Scientist: Which surface of the target does this nanobody cover?

Colleague: It covers several loops, one rich in glycine, and neighbouring helices of bacterial dihydroanticapsin 7-dehydrogenase. All structures and outcomes here are computed predictions, not measurements.

Scientist: The target sequence is: MNSELEGRIAIVTGSGGGIGFGIAERLGRAGAKVVVAEINLTTGKKAVQKLNGAGLKASLVETDVCSPESVNSLVDNVMADYGRIDILINNAGVAKMGPTETFPLDDWYTQSDIMYNGAFLCIRAIGQVMLEQRKGVILNVCSIGGMGAWPLRASYNSTKAAVISLTENIGAEWARRGVRVVGVAPGVTWTAMLKNAVDQGFASLEEYNRRTPMGRVGEVDEIASVVQFLVSDRASYITATVVTVDGGWVAWGNLPF

The starting nanobody is: QVQLVESGGGLVQAGGSLRLSCTASGYTFSFDAMAWYRQAPGKERELVAAIASDGITNYADSVKGRFTISRDNTKNTVSLQMDSLKPEDTAVYYCNAVIPGRYSGEVFEFWGQGTQVTVSS

Computed backbone of the complex, before any changes:
């Protein structure tokens, strides 16, 4: 719909659905060429078909963010096709909850590998390209879970807190070299995951609405809109920081009224 | 790849009991939730009972107190004990299992073929 990101090459990890797909769609509508970096080829092909069917420019690269070789192949493919990388969105992730003392170790290692190690590997490989260009933006999809305590979410929340720290450190480190590193911390967002939990009775939309100062959960596009701004030149003085997009959730530390 | 196999359906008199079982195969990661749905002729599919990986359960109001859902995570099996059955419980019962999508925040749902439960008056 606009040209704010015209000609920009954007890689979005985990963009087969949810917030990642919403980001991919929003960046594409702003004129970017979007690379869907997805491990599930069925999900990735469907996402690319939807984007291309809407008249947007998208392609798929099979990517395992936990594999340095796969991440290097992603870079090689994008550089062969486009010769530059302007935007990296680290969104790949998975969420599991449970009591800490019985939390399955494979779930623990998988979450940290995908969200923390995977973000690092993508930043390391793609950051080399951006630093040589002396231009680029990396955005990490964090979570308000990384900013406070949520019982039963120690694995996910501690991993997202690590990503917040990664954002701040690398953002400060690369600031003089033309590369911005920013984050977004979504609050409770109406995704397929939340819808399923509500439909099966494991979550109460009414309770989330009452707890949220704005009185409602967020929409995927409300997160994606902020991402578009943060990766655009309109955000040129924003780096090494994480923006909460949570309807006021984190700021409210008392009982709902 | 993921397959859900139901068993235990059949014909029963009102007031009787049945136990449905569903075993999942072809999956090496834990399921987030397992559930039973039902669909009577001419009606929409409705949730009967769901159980999360941590054992938290939810029941439709129409079956609360009569049906009990349980799961065995080591066998990837979910069961539905149906007591005090009524003719209104007549339906095809479907097993459902849910996993998170890796990397994208999607959910993937898997469904069994269904098993007929008929409660005669």
């Amino acid at each position: 719909m606009n040209s704010e990101l015209e000609g920009r090459i954007a890689i979005v990890t985990g963009s087969g659905g949810g917030i990642g797909f919403g980001i991919a769609e929003r960046l594409g509508r702003a004129g970017a060429k979007v690379v869907v970096a997805e491990i599930n080829l069925t999900t990735g092909k469907k996402a690319v078909q939807k984007l291309n069917g809407a008249g947007l420019k998208a392609s798929l690269v099979e990517t395992d963010v936990c594999s340095p070789e796969s991440v290097n192949s992603l870079v090689d493919n994008v550089m062969a096709d486009y010769g530059r990388i302007d935007i990296l969105i680290n969104n790949a992730g998975v969420a599991k909850m449970g009591p800490t003392e019985t939390f399955p170790l494979d779930d623990w290692y998988t979450q940290s590998d995908i969200m923390y190690n995977g973000a690092f590997l993508c930043i390391r490989a793609i950051g080399q390209v951006m630093l040589e260009q002396r231009k680029g933006v990396i955005l990490n999809v964090c979570s308000i879970g990384g900013m406070g305590a949520w019982p039963l979410r120690a694995s996910y929340n501690s991993t997202k807190a690590a990503v917040i720290s990664l954002t701040e450190n690398i953002g400060a480190e690369w600031a003089r070299r033309g590369v911005r590193v920013v984050g977004v911390a979504p609050g409770v967002t109406w995704t397929a995951m939340l819808k399923n939990a509500v439909d099966q009775g494991f979550a109460s939309l009414e309770e989330y609405n009452r707890r949220t100062p704005m009185g409602r959960v967020g929409e995927v596009d409300e997160i994606a809109s902020v991402v578009q701004f943060l990766v655009s030149d309109r955000a040129s003085y924003i780096t090494a920081t994480v923006v909460t997009v949570d309807g006021g959730w984190v700021a409210w530390g008392n009982l709902p009224f | 790849q993921v397959q859900l196999v139901e068993s235990g359906g059949g014909l029963v008199q009102a007031g009787g009991s049945l136990r449905l079982s569903c075993t999942a195969s072809g999956y090496t990661f834990s399921f987030d939730a397992m559930a039973w749905y039902r669909q009577a002729p001419g009606k929409e599919r409705e949730l009967v009972a769901a159980i999360a990986s941590d054992g938290i359960t939810n029941y439709a109001d129409s079956v609360k107190g009569r049906f009990t859902i349980s799961r065995d995570n080591t066998k990837n099996t979910v069961s539905l004990q149906m007591d005090s059955l009524k003719p209104e419980d007549t339906a095809v019962y479907y097993c459902n299992a849910v996993i998170p999508g890796r990397y994208s925040g999607e959910v993937f749902e898997f469904w069994g073929q269904g098993t007929q439960v008929t409660v005669s008056s």

Where do they meet?

Colleague: Numbering runs sequentially along each chain, without an antibody scheme. The binder's CDR1 meets target K96, its CDR2 and framework gather around target Q200 and F202, and its CDR3 reaches from target G14 to N196.

Scientist: Should P to F at position 100, with E to D at 106, go into affinity maturation? In CDR3, P100 rests on target V94 and K96, while E106 grazes G16 to G18 and M193.

Colleague: Yes, the pair is predicted to boost binding, so this mutant becomes the reference, the best design so far. F100 lies against target M193 and N196, D106 stays in light contact, and binder E109 loses its hydrogen bond to N196. The ring may supply useful hydrophobic packing, but neither substitution is isolated.

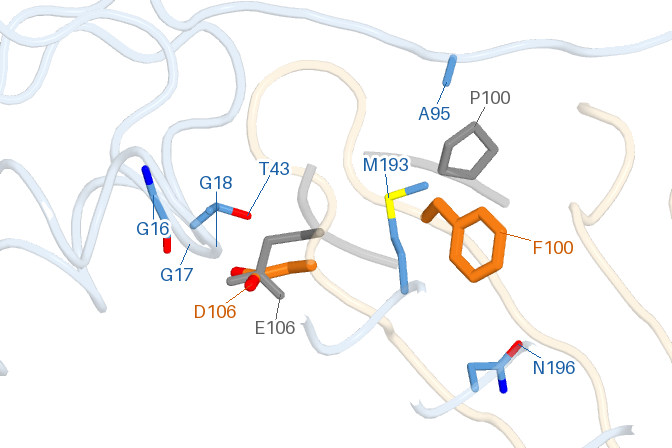
P to F at 100 and E to D at 106 near target G17, T43, M193 and N196, with old side chains gray, new ones orange and target residues blue. Only one of the repeated predictions is pictured each time, with dashes for its possible hydrogen bonds; only those that persist from model to model count as bonds in the text.

Scientist: How does I to S at 56, with Y to V at 103, compare with the reference? I56 in CDR2 brushes target F202. Y103 sits among target G14, I39, V65, A92 and I114, hydrogen bonding to the backbones of V65 and G93.

Colleague: Its predicted affinity falls far short, and no reliable pose emerges. Valine probably cannot fill the tyrosine's pocket, though S56 may contribute.

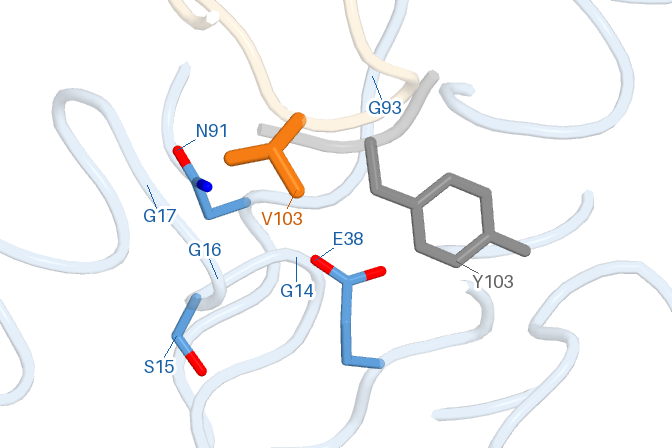
Y to V at 103, near target G14, E38, N91 and G93.

Scientist: Is S to F at 104 likely to hurt the interaction? This CDR3 serine lies against target G16 and G17 and hydrogen bonds to E38.

Colleague: Yes, it is expected to hurt. F104 instead meets target A95, Y156 and M193, and binder Y103 loses its contacts with V65. A new backbone hydrogen bond from binder G105 to M193 apparently cannot repay the disturbance.

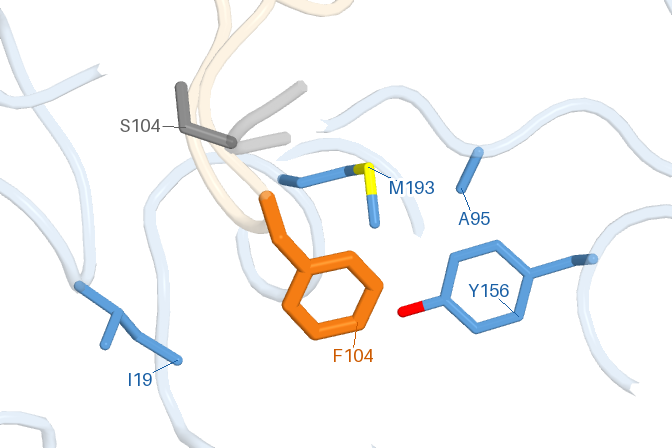
S to F at 104, with the old binder laid onto the new pose, near target A95, Y156 and M193.

Scientist: Could A to T at 52, with Y to A at 103, give a tighter hold? A52 in CDR2 touches target F202, and Y103 fills its pocket.

Colleague: No, the predicted hold is far looser, with no dependable placement. Emptying the pocket is a plausible cause, although threonine could also crowd F202.

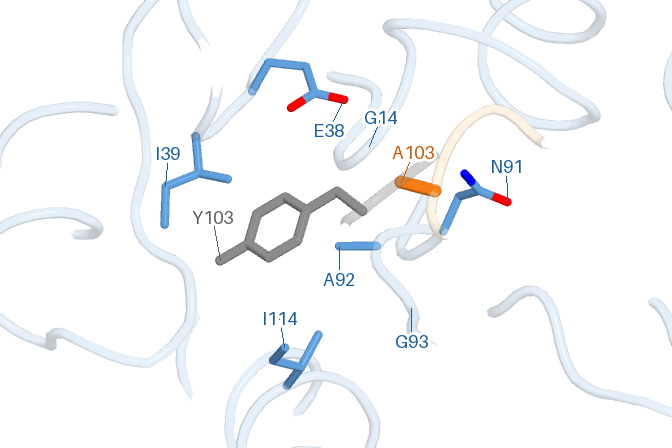
Y to A at 103, laid onto the earlier design's pose, near target I39, A92 and I114.

Scientist: Suppose A to D at 35 and T to V at 57 are introduced. A35 in CDR1 just reaches target Q200, and T57 in CDR2 skims F202.

Colleague: Binding is predicted to weaken greatly. The pose is too uncertain for contacts to explain why, though burying aspartate's charge could be costly.

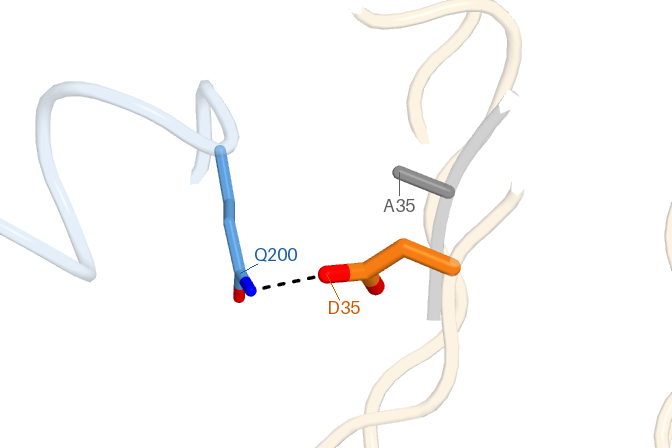
A to D at 35, beside target Q200.

Scientist: What happens with A to Q at 33, in CDR1, and A to Y at 52? Both alanines rest against target F202.

Colleague: Modelled binding deteriorates sharply, without a convincing complex. Two larger side chains may overcrowd F202, but their effects cannot be separated.

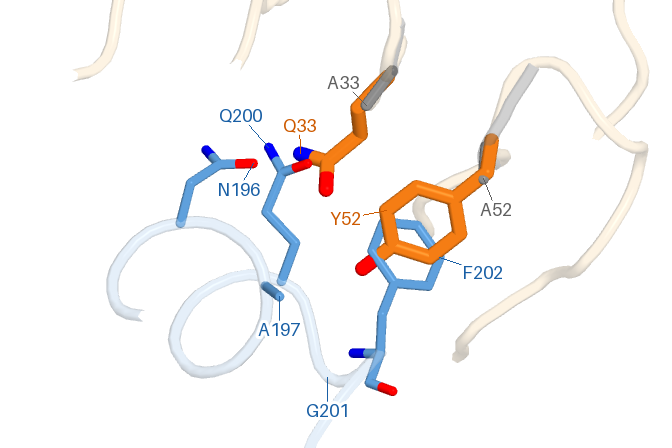
A to Q at 33 and A to Y at 52, laid onto the earlier design's pose, near target Q200 and F202.

Scientist: Should A to F at 33, replacing that same contact with target F202, go into affinity maturation?

Colleague: Yes, it boosts predicted binding and joins the reference. F33 touches target N196, A197, Q200 and F202, probably filling space that alanine leaves empty. Binder R102 gains a backbone hydrogen bond with target V94, while framework Y37 loses its bond to Q200.

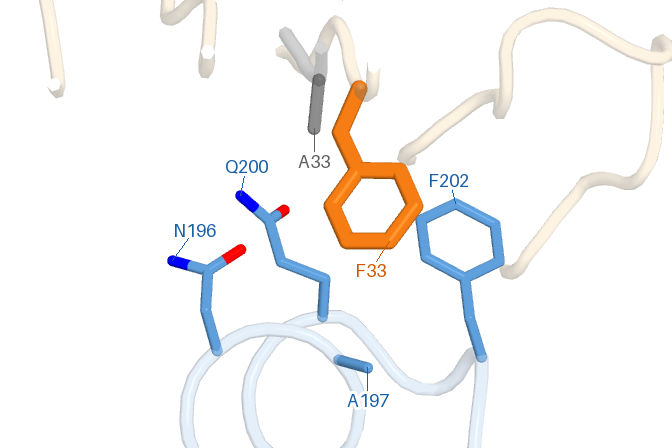
A to F at 33, among target N196, A197, Q200 and F202.

Scientist: How does T to N at 28, in CDR1, with G to T at 55, in CDR2, compare? Neither original residue steadily touches the target.

Colleague: Its predicted affinity closely matches the reference, which stays. Binder Y103 gains contact with target E38, but neither new residue engages the target, which probably explains the tolerance.

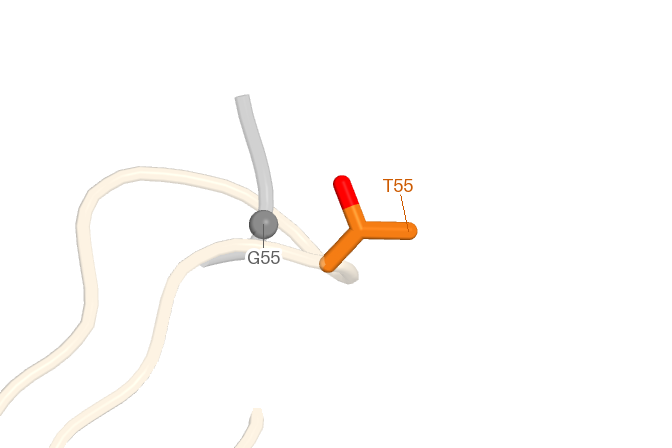
G to T at 55, with the old binder laid onto the new pose and no target residue close enough to draw.

Scientist: Is T to V at 57, with Y to K at 103, likely to hurt? T57 skims target F202, and Y103 now also hydrogen bonds to target D64.

Colleague: Yes, predicted binding suffers badly, and no trustworthy pose appears. Lysine might seem suited to D64, but probably replaces the ring poorly in a largely nonpolar pocket. V57 may share the blame.

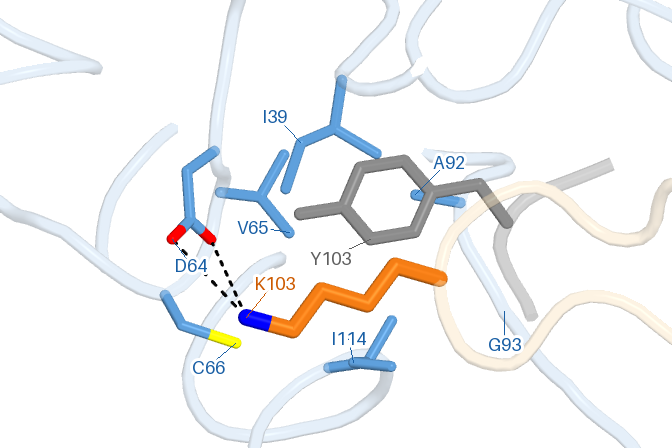
Y to K at 103, near target I39, D64, V65 and I114.

Scientist: Could T to I at 57, with S to R at 104, tighten the hold? T57 grazes target F202, while S104 bonds to E38 beside the glycine loop.

Colleague: No, the computed hold is much looser. I57 still only grazes F202. R104 gives up E38, hydrogen bonds to target G93 and Y156, and approaches K160. The lost bond and repulsion between positive charges may outweigh the new contacts.

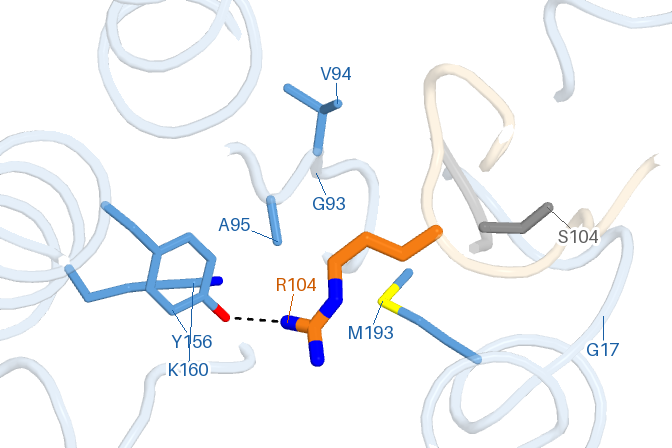
S to R at 104, near target G93, Y156, K160 and M193.

Scientist: Suppose the binder takes F to R at 33 and D to E at 106. F33 covers the patch around target F202, and D106 now hydrogen bonds to T43.

Colleague: Binding is expected to weaken greatly, and the binder cannot be placed reliably. The starting design accommodates E106, so arginine is the likelier culprit, though that is an inference.

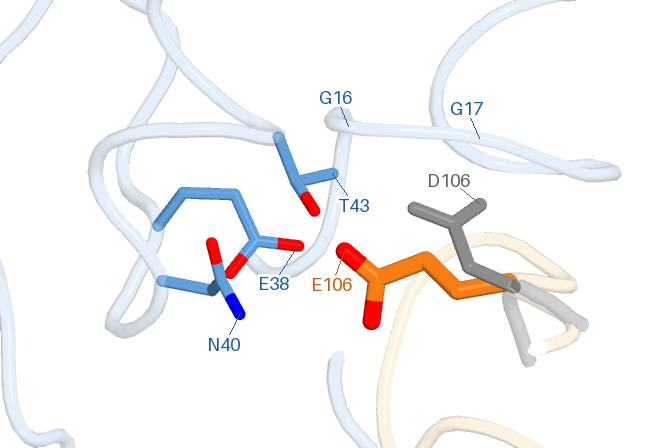
D to E at 106, laid onto the earlier design's pose, near target E38, N40 and T43.

Scientist: What happens with F to S at 29 and V to I at 98? F29 in CDR1 has no lasting target contact, and V98 in CDR3 leans on target N196.

Colleague: Predicted binding improves, and both substitutions enter the reference. I98 still touches N196, while S29 makes no steady contact. Binder Y37 regains its bond to target Q200, and binder A50 and D106 settle against Q200 and T43, respectively. Isoleucine's extra carbon may improve the fit, but S29 could act indirectly.

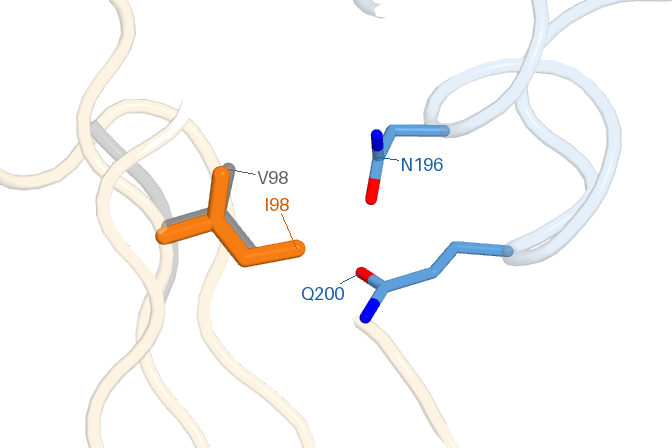
V to I at 98, beside target N196 and Q200.

Scientist: Should F to S at 33, with V to F at 107, go into affinity maturation? F33 spans target N196, A197, Q200 and F202, and V107 in CDR3 touches A192.

Colleague: No, it severely undermines predicted binding. S33 hydrogen bonds to target Q200, and F107 meets N196, which binder F100 no longer touches. A polar bond probably cannot replace the ring's packing, and F107 may also disturb CDR3.

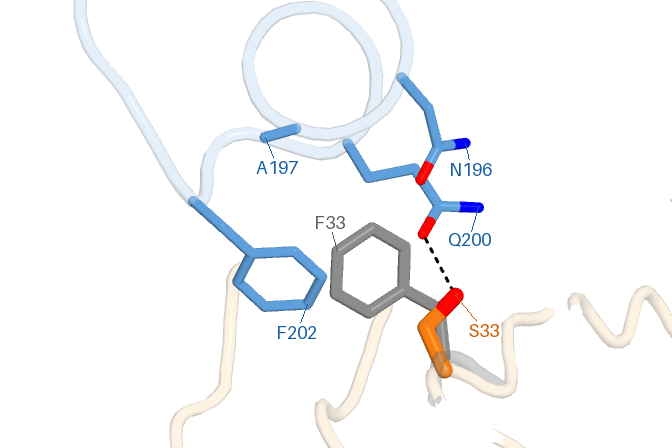
F to S at 33, near target N196, A197, Q200 and F202.

Scientist: How does R to D at 102 compare with the reference? This CDR3 arginine bonds backbone to backbone with target V94.

Colleague: It falls far short in predicted affinity. D102 loses that bond and merely brushes target I39, while binder D106 loses its packing against T43. The charge reversal may shift the loop, perhaps through repulsion from target E38.

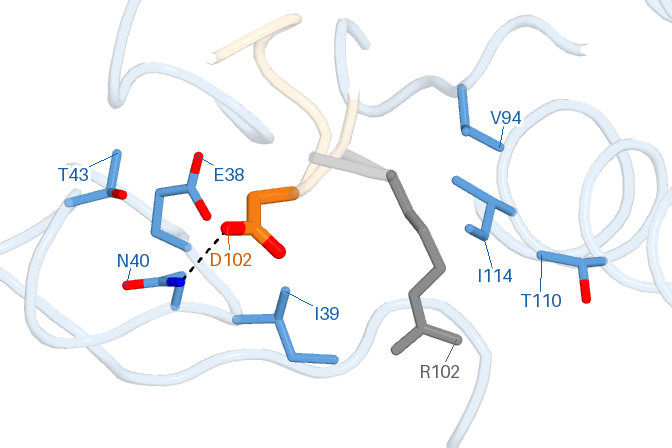
R to D at 102, near target E38, I39 and V94.

Scientist: Is T to N at 28 alone likely to hurt? T28 makes no steady target contact.

Colleague: No, the predicted interaction stays about the same, and the reference is kept. N28 does not engage the target either.

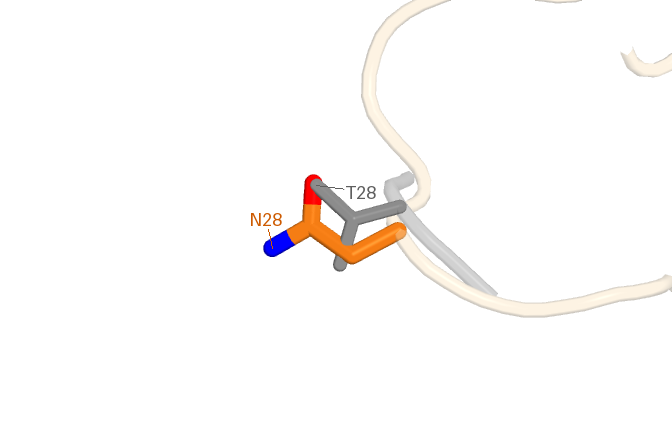
T to N at 28, with no target residue close enough to draw.

Scientist: Which design is best overall?

Colleague: The one carrying F to S at 29, A to F at 33, V to I at 98, P to F at 100 and E to D at 106. Its predicted binding is far better than the start's, with a confidently modelled interface. Its sequence is: QVQLVESGGGLVQAGGSLRLSCTASGYTSSFDFMAWYRQAPGKERELVAAIASDGITNYADSVKGRFTISRDNTKNTVSLQMDSLKPEDTAVYYCNAIIFGRYSGDVFEFWGQGTQVTVSS

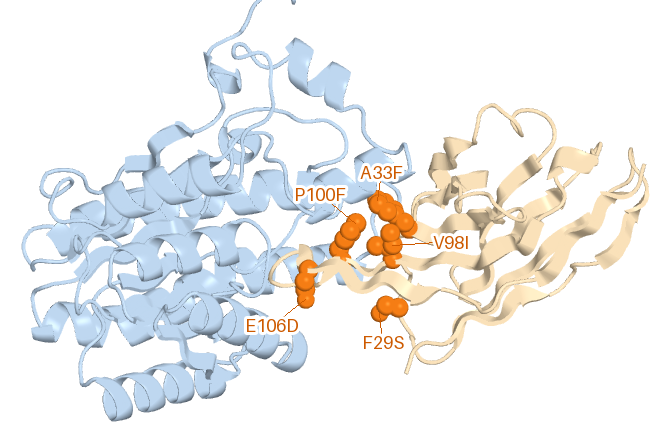
The final complex, with the target pale blue, the binder pale orange and side chains that differ from the start as orange spheres.

Scientist: What does this target want from a binder?

Colleague: The predictions favor aromatic packing at two sites: binder Y103 in the pocket by target I39, V65 and I114, and binder F33 between target N196 and F202. They favor a small, polar serine at 104, bonding to target E38, and arginine over aspartate at 102. Hydrophobic I98 and F100 against target N196, and D106 against T43, appear suitable, though each arrives in a pair. Binder D32 forms a salt bridge with target K96, while binder Y37, N58 and N96 hydrogen bond to Q200.

The predictions discourage bulk at 104. With less certainty, because those substitutions come paired, they also discourage replacing Y103 or T57, enlarging A52, and placing polar or charged side chains at 33 or aspartate at 35.